Target, 7,8-dihydroneopterin aldolase from an unclassified Candidatus Omnitrophota organism: MSDKLIITGLAVPCRIGVTEAEREKPQTVWIDLELAIDAEQAATHDDVRQAVDYSAVVETVSRYATARPFNLLETLAEDIASGVLALSSTTHLVLRVTKRALPSIDSASVEIARSREASG

Starting minibinder, 68 residues: NEKEQQKEDLLELIEKNIKKLEELEKEMKELAKSDDPNAEAKFEQALKQYKVWAKMLLLSIEFFAEAQ

The two are predicted to dock like this:
């Protein structure tokens, strides 16, 4: 079983939707993240400075989510995943982005898993 | 109603960000009094988090104002 850092329910403001009218309306999206980590390394030294800096992750997610409007949850998820992988030494992440899908359903989510490129 | 729900969600986001900042301020005050040898490093980390959440609060307020 791989060690992971889990961030749940990170709410960020976002402009998202397939129509221009939807994108003009600011709304909230909720982001859940799982990052592969090496918990043994941090625990061996009990060093705060060696722990994963989740505030940098939060900053990166919010920056990508607010940088521009998006048509699709898939695109927003891909942009965030790319930014987080570039930020950290993590080799693998799972990311879920959720928005309200009113009035027909409560919410819609996209979940993706992405890994740092292996040599080919 | 969709418009009313969007405003409520943004207001809740603002409230959550304010609560997070209050928690970090309390933590920094406690660390400023602490004899823990790691207190300075922990204080610096808390301040870094405070700056991140302060930016999130500002963005949330701007989005809320647009929803009005």
């Amino acid at each position: 079983m791989s060690d992971k850092l889990i961030i749940t329910g990170l709410a960020v403001p976002c402009r998202i939707g397939v129509t221009e009218a939807e994108r003009e309306k600011p709304q909230t999206v909720w982001i859940d993240l799982e990052l592969a980590i090496d918990a043994e390394q941090a625990a061996t030294h009990d060093d705060v400075r060696q722990a994963v800096d989740y505030s940098a992750v939060v900053e990166t997610v919010s920056r990508y989510a607010t940088a521009r409007p998006f048509n699709l949850l898939e695109t927003l998820a891909e942009d965030i995943a790319s930014g987080v992988l570039a930020l950290s030494s993590t080799t693998h992440l799972v990311l879920r982005v959720t928005k309200r899908a009113l009035p027909s359903i409560d919410s819609a989510s996209v979940e993706i898993a992405r890994s740092r490129e292996a040599s080919g | 109603n969709e418009k009313e729900q969007q405003k409520e969600d943004l207001l809740e986001l603002i409230e959550k960000n304010i609560k997070k900042l209050e928690e970090l301020e309390k933590e920094m005050k406690e660390l400023a009094k602490s004899d823990d040898p790691n207190a300075e490093a922990k204080f610096e980390q808390a301040l870094k988090q405070y700056k991140v959440w302060a930016k999130m609060l500002l963005l949330s307020i701007e989005f809320f104002a647009e929803a009005q």

The binder lays two helices across the target's strand residues L10 to C14, the nearby P26, and a helix bearing V58, S62 and T66. Around this largely nonpolar patch, binder D9, K48 and E66 form salt bridges with target R100, D53 and R15, respectively.

All structures and binding effects here are computed, not measured. Each mutant is built on and compared with the template, the best design so far.

## Mutant 1

Problem: What do Q45->R and W53->F do to the starting binder?

Solution: Predicted binding is about unchanged, so neither is kept. In binder helix 2, position 45 trades a hydrogen bond with target D53 for bonds to the target's V48 and V52 backbone. The smaller F53 holds target V58 but loses target L10. These changes may offset each other.

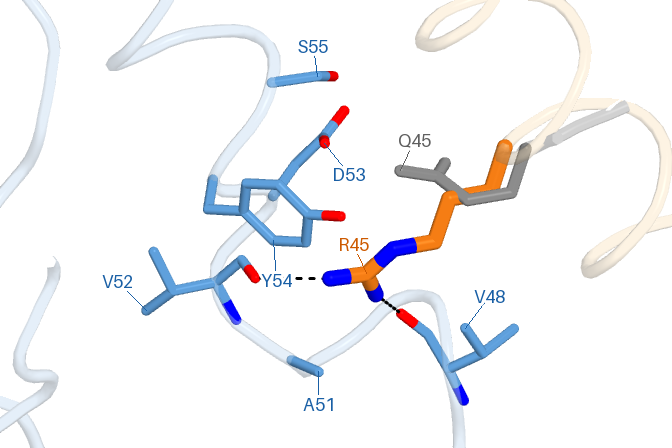
Q45->R near target V48, V52 and D53, with the old side chain gray, the new one orange and target residues blue. Throughout, dashed lines are the polar contacts of just the one model drawn; the text counts only contacts that most of the models share.

## Mutant 2

Problem: How does the binder respond to D9->E with K48->R?

Solution: It is predicted to bind worse, and the template stands. Binder D9 in helix 1 pairs with target R100, and binder K48 in helix 2 with target D53. Both substitutions preserve charge but add reach, which may suit these salt bridges poorly. The mutant cannot be placed reliably, leaving the cause uncertain.

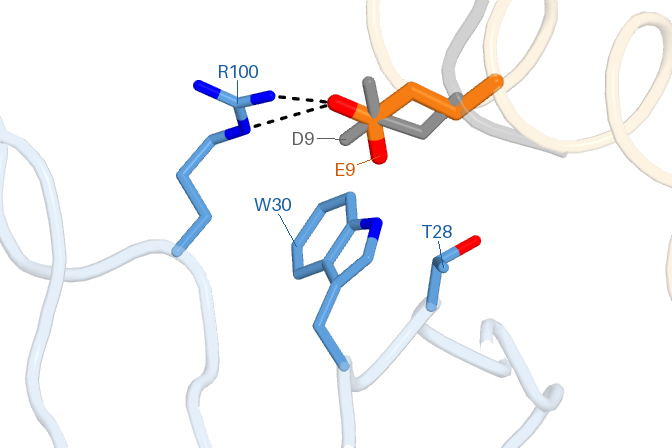
D9->E beside target W30 and R100.

## Mutant 3

Problem: What follows from E2->Q and L59->T?

Solution: The model sees no real change, and neither is adopted. At the binder's N-terminus, Q2 only grazes target L102, where E2 rested against it. In helix 2, the smaller, more polar T59 still meets target T66, suggesting some tolerance there.

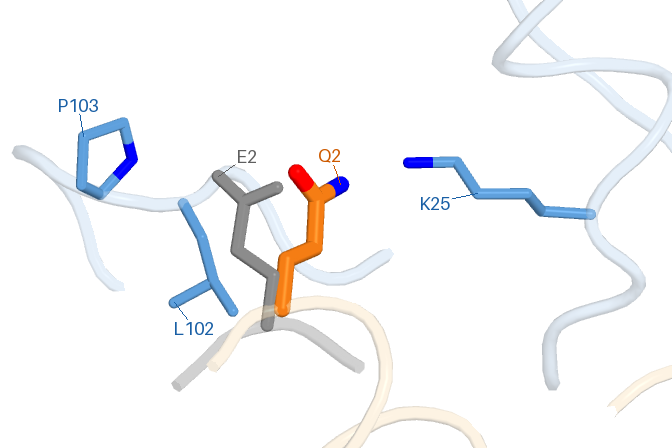
E2->Q near target L102 and P103.

## Mutant 4

Problem: What is the effect of E2->R with L13->Y?

Solution: This is a predicted loss, so both are dropped. Binder L13, in helix 1, lies against target A11, V12 and P13, where a bulky phenol may not fit. However, R2 also reverses a charge near target L102, and the modelled complex is too uncertain to separate the effects.

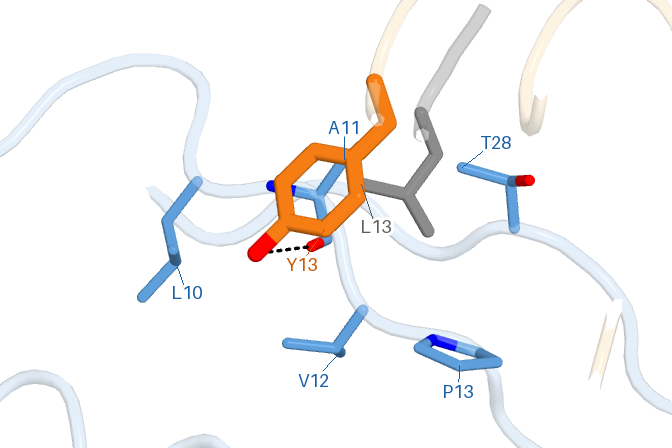
L13->Y by target A11, V12 and P13.

## Mutant 5

Problem: How do D9->E and L13->F fare together?

Solution: The mutant is expected to be a weaker binder and is set aside. Again, no dependable arrangement emerges. Binder E9 may misalign with target R100, or the F13 ring may crowd the target strand. Both ideas fit the earlier mutants, but neither is tested alone.

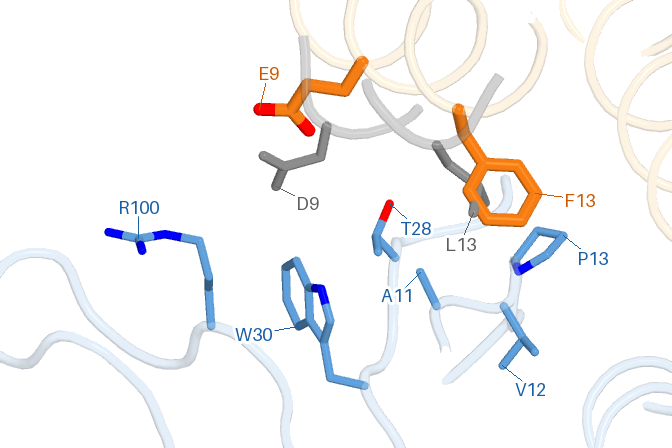
L13->F and D9->E along target A11, P13, W30 and R100.

## Mutant 6

Problem: What happens when Q45->R accompanies M56->L?

Solution: The pair is predicted to boost binding and enters the template. Binder L56, midway along helix 2, keeps methionine's contact with target V12 but leaves target S62. R45 gives up the hydrogen bond to target D53 and only skims the surface. Farther along, binder F63 gains target T66 and binder A67 gains target P26. Compact leucine may seat the helix better, though the credit is shared.

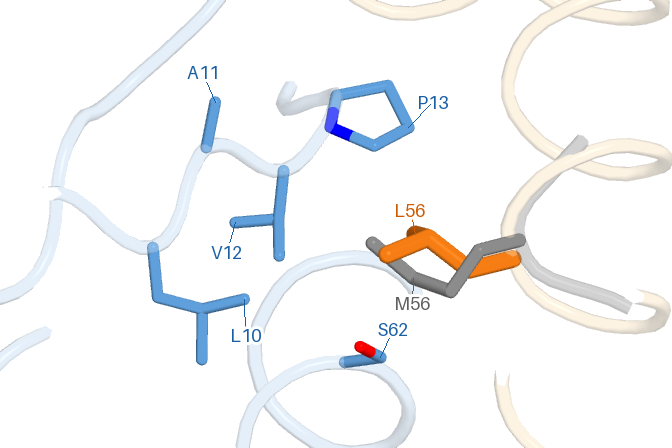
M56->L near target V12 and S62.

## Mutant 7

Problem: What do Q49->E and F63->M bring?

Solution: The mutant is less likely to bind, by the model, and is discarded. In helix 2, binder F63 spans target P13, C14, P26 and T66, a surface that flexible methionine may cover poorly. E49 adds charge where glutamine touched target S55. Without a trustworthy structure, both explanations are tentative.

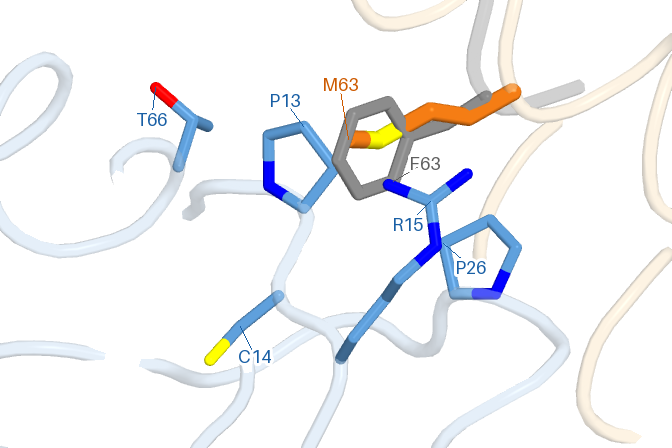
F63->M among target P13, C14, P26 and T66.

## Mutant 8

Problem: How do Q6->N and D35->G affect the design?

Solution: They give a predicted gain, and both carry forward. In binder helix 1, the shorter N6 touches target Q27 just as glutamine did. Position 35, in the binder's loop, has no lasting target contact with either residue. Glycine might ease the turn, but the contacts do not explain the gain.

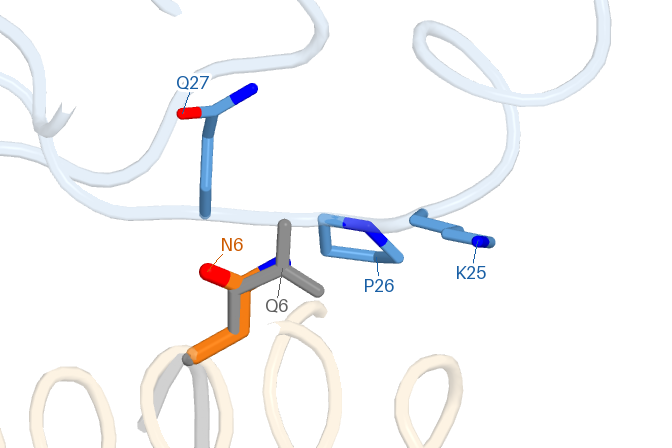
Q6->N beside target Q27.

## Mutant 9

Problem: What results from L56->H with A67->I?

Solution: The mutant is predicted to bind far worse, and the template stays. Binder H56 retains target V12 and adds hydrogen bonds to target S62 and the A11 backbone. I67, near the binder's C-terminus, reaches target K25 as well as P26. Yet binder L10 loses target P13 and P26. The new bonds may not repay the cost of burying a polar ring and disturbing helix 1.

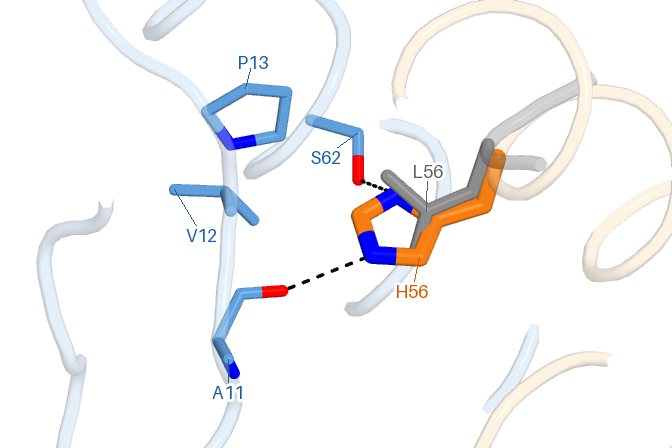
L56->H near target A11, V12 and S62.

## Mutant 10

Problem: Where do N38->Q and Q49->A take the design?

Solution: It is expected to be a stronger binder and becomes the template. In the binder's loop, N38 had no stable contact, whereas the longer Q38 hydrogen-bonds to the target's D46 and V48 backbone. A49 largely withdraws from target S55. Binder K42 now meets target V48, and binder R45 bonds to the target's A51 backbone. Together, the substitutions seem to secure this edge.

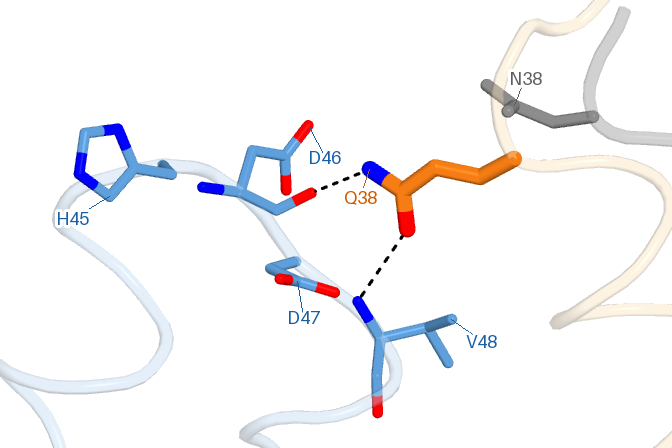
N38->Q by target D46 and V48.

## Mutant 11

Problem: What is the outcome of W53->R with A67->W?

Solution: The pair is predicted to diminish binding and is not kept. Binder W53 rested on target S55 and V58, while R53 scarcely reaches V58. Binder W67 covers target K25 and P26 and bonds to the P26 backbone, but binder N6, L10 and F63 each lose a contact. Exchanging a nonpolar ring for a charge at 53 may outweigh the added contacts.

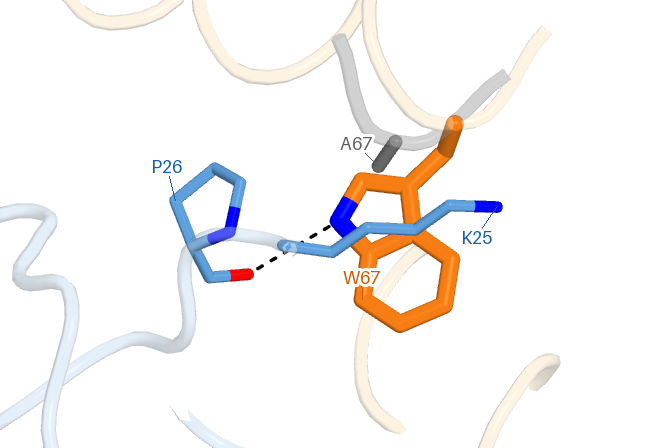
A67->W next to target K25 and P26.

## Mutant 12

Problem: How does the template take Q5->D and F63->I?

Solution: A large predicted loss rules out the pair. Binder I63 keeps target P13 and P26 but lacks the ring's contacts with target C14, R15 and T66. In helix 1, D5 keeps target R100 but loses L102, and binder L10 and L13 also shed contacts. As with methionine, position 63 appears to miss its broad aromatic face.

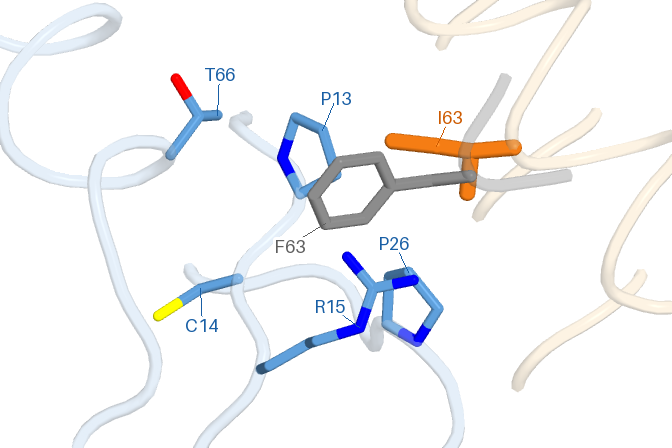
F63->I among target P13, C14, R15 and P26.

## Mutant 13

Problem: What comes of D9->G and A49->Q?

Solution: This mutant is much less likely to bind, by the model, so neither stays. Binder G9 makes a backbone hydrogen bond to target T28 but forfeits the target R100 salt bridge and the packing on target W30. Q49 only brushes target D53 and S55, while binder R45 loses backbone bonds to target V48 and A51. Glycine may also destabilize helix 1.

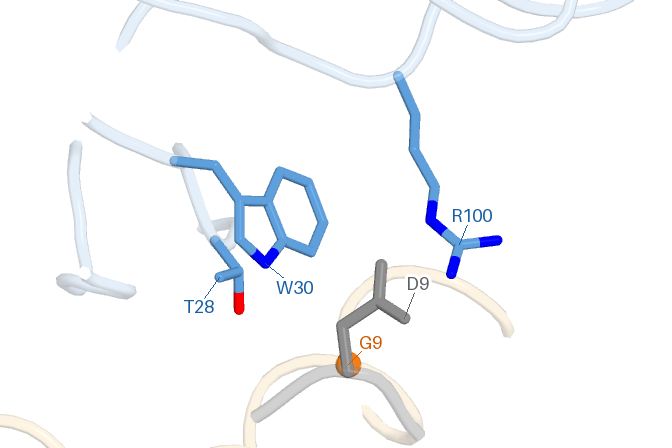
D9->G near target T28, W30 and R100.

## Mutant 14

Problem: What do L10->M and L56->F change?

Solution: The model predicts worse binding, and both leucines remain. Binder M10 keeps target P26 but loses P13. Binder F56 extends beyond target V12 to P13 and S62, yet binder L13, V52 and F63 each lose a contact. Like histidine, this ring may displace its neighbours.

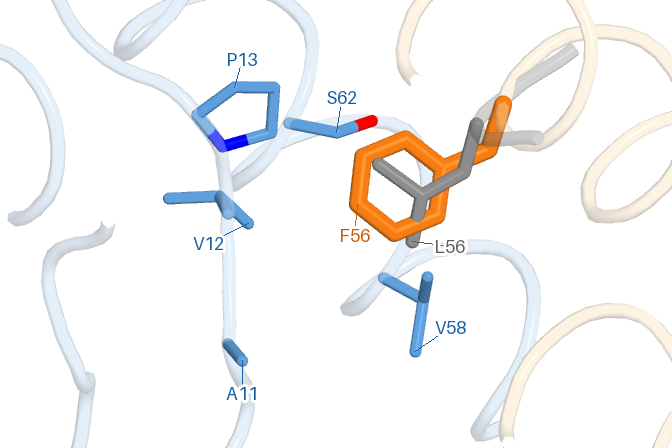
L56->F against target V12, P13 and S62.

## Mutant 15

Problem: How do Q5->E and A67->V perform?

Solution: The result is a predicted loss, leaving the template as it is. Binder E5, like D5 before it, touches target R100 without a salt bridge and loses target L102. V67 sits closer against target P26 than alanine did, but binder F63 leaves target T66. An acid at 5 seems to gain little from the nearby arginine.

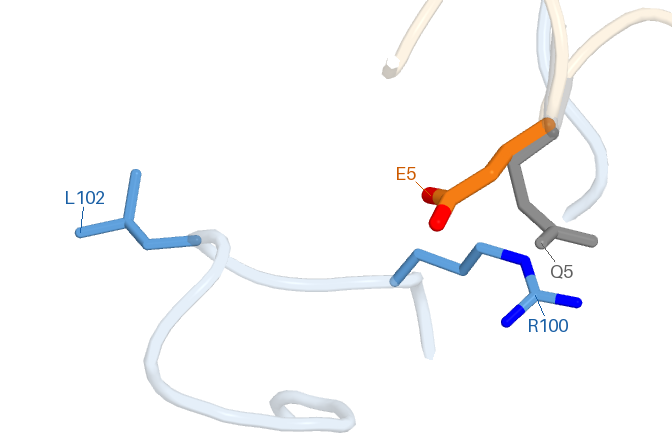
Q5->E beside target R100 and L102.

## Mutant 16

Problem: What happens with K3->D and A67->Y?

Solution: The mutant is predicted to bind better, and both join the template. Binder K3 hardly touched the like-charged target K25, whereas D3 forms a salt bridge with it. Binder Y67 lies on target P26 and hydrogen-bonds to its backbone. These additions apparently outweigh binder N6 leaving target Q27 and binder F63 leaving target T66. W67 made a similar bond in a losing mutant, so that bond alone is no guarantee.

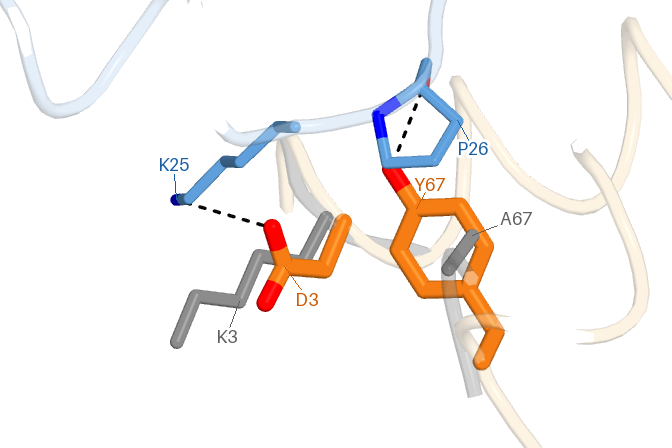
A67->Y and K3->D at target K25 and P26.

## Mutant 17

Problem: What is the effect of Q5->R with W53->F?

Solution: Predicted binding holds level, and the template is retained. Binder R5 bonds to the target's A101 backbone but brings positive charge close to target R100, possibly cancelling the benefit. Binder F53 meets target V58 as tryptophan does. Binder E2 gains a salt bridge to target K25, while binder D3 and D9 lose some packing.

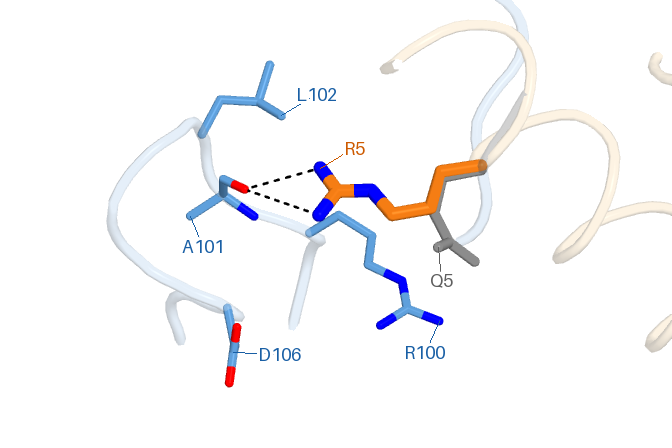
Q5->R near target R100, A101 and L102.

## Mutant 18

Problem: How does E2->Q combine with W53->F?

Solution: The combination is predicted to diminish binding and is dropped. Binder F53 keeps target V58, but Q2 loosens from target L102. Packing on target K25 passes from binder D3 to Y67. Both substitutions appeared earlier in neutral mutants, and these small shifts do not clearly explain the loss.

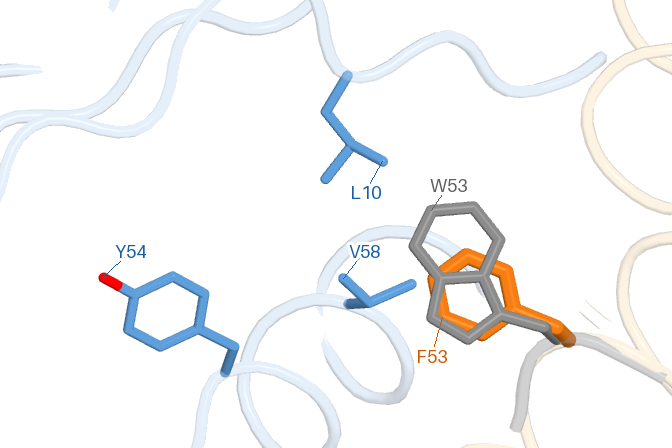
W53->F beside target V58.

## What the target wants

Mutant 16 is the best design, predicted to bind far better than the start, with a confidently modelled interface. It carries K3->D, Q6->N, D35->G, N38->Q, Q45->R, Q49->A, M56->L and A67->Y.

Its sequence: NEDEQNKEDLLELIEKNIKKLEELEKEMKELAKSGDPQAEAKFERALKAYKVWAKLLLLSIEFFAEYQ

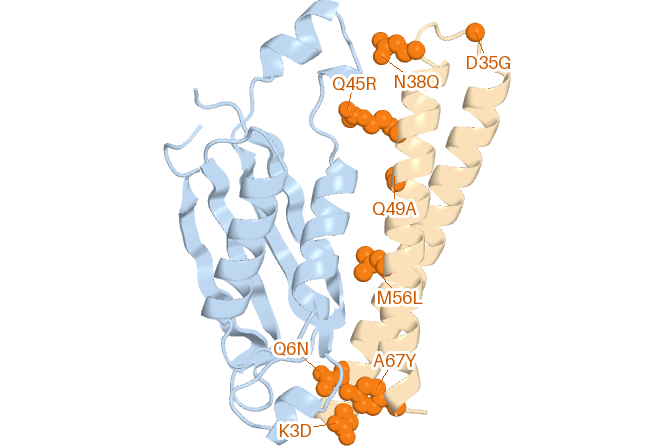
The final complex, with the target pale blue, the binder pale orange and side chains that differ from the start as orange spheres.

Because substitutions come in pairs, preferences at single positions are inferences. At the centre, the predictions favor binder leucines at 10, 13 and 56 against target V12, P13 and P26, phenylalanine at 63 across target P13 to R15, and an aromatic at 53 on target V58.

Around the rim, they favor binder D3, D9, K48 and E66 opposite target K25, R100, D53 and R15, respectively. They also favor binder Q38 and R45 bonding to the target backbone around V48, alanine at binder position 49, and binder Y67 on target P26.

The predictions argue against rings at binder positions 13 and 56, losing the ring at 53 or 63, acids at 5, and lengthening or removing the side chain of D9. An added contact is a poor bargain when neighbouring residues lose their packing.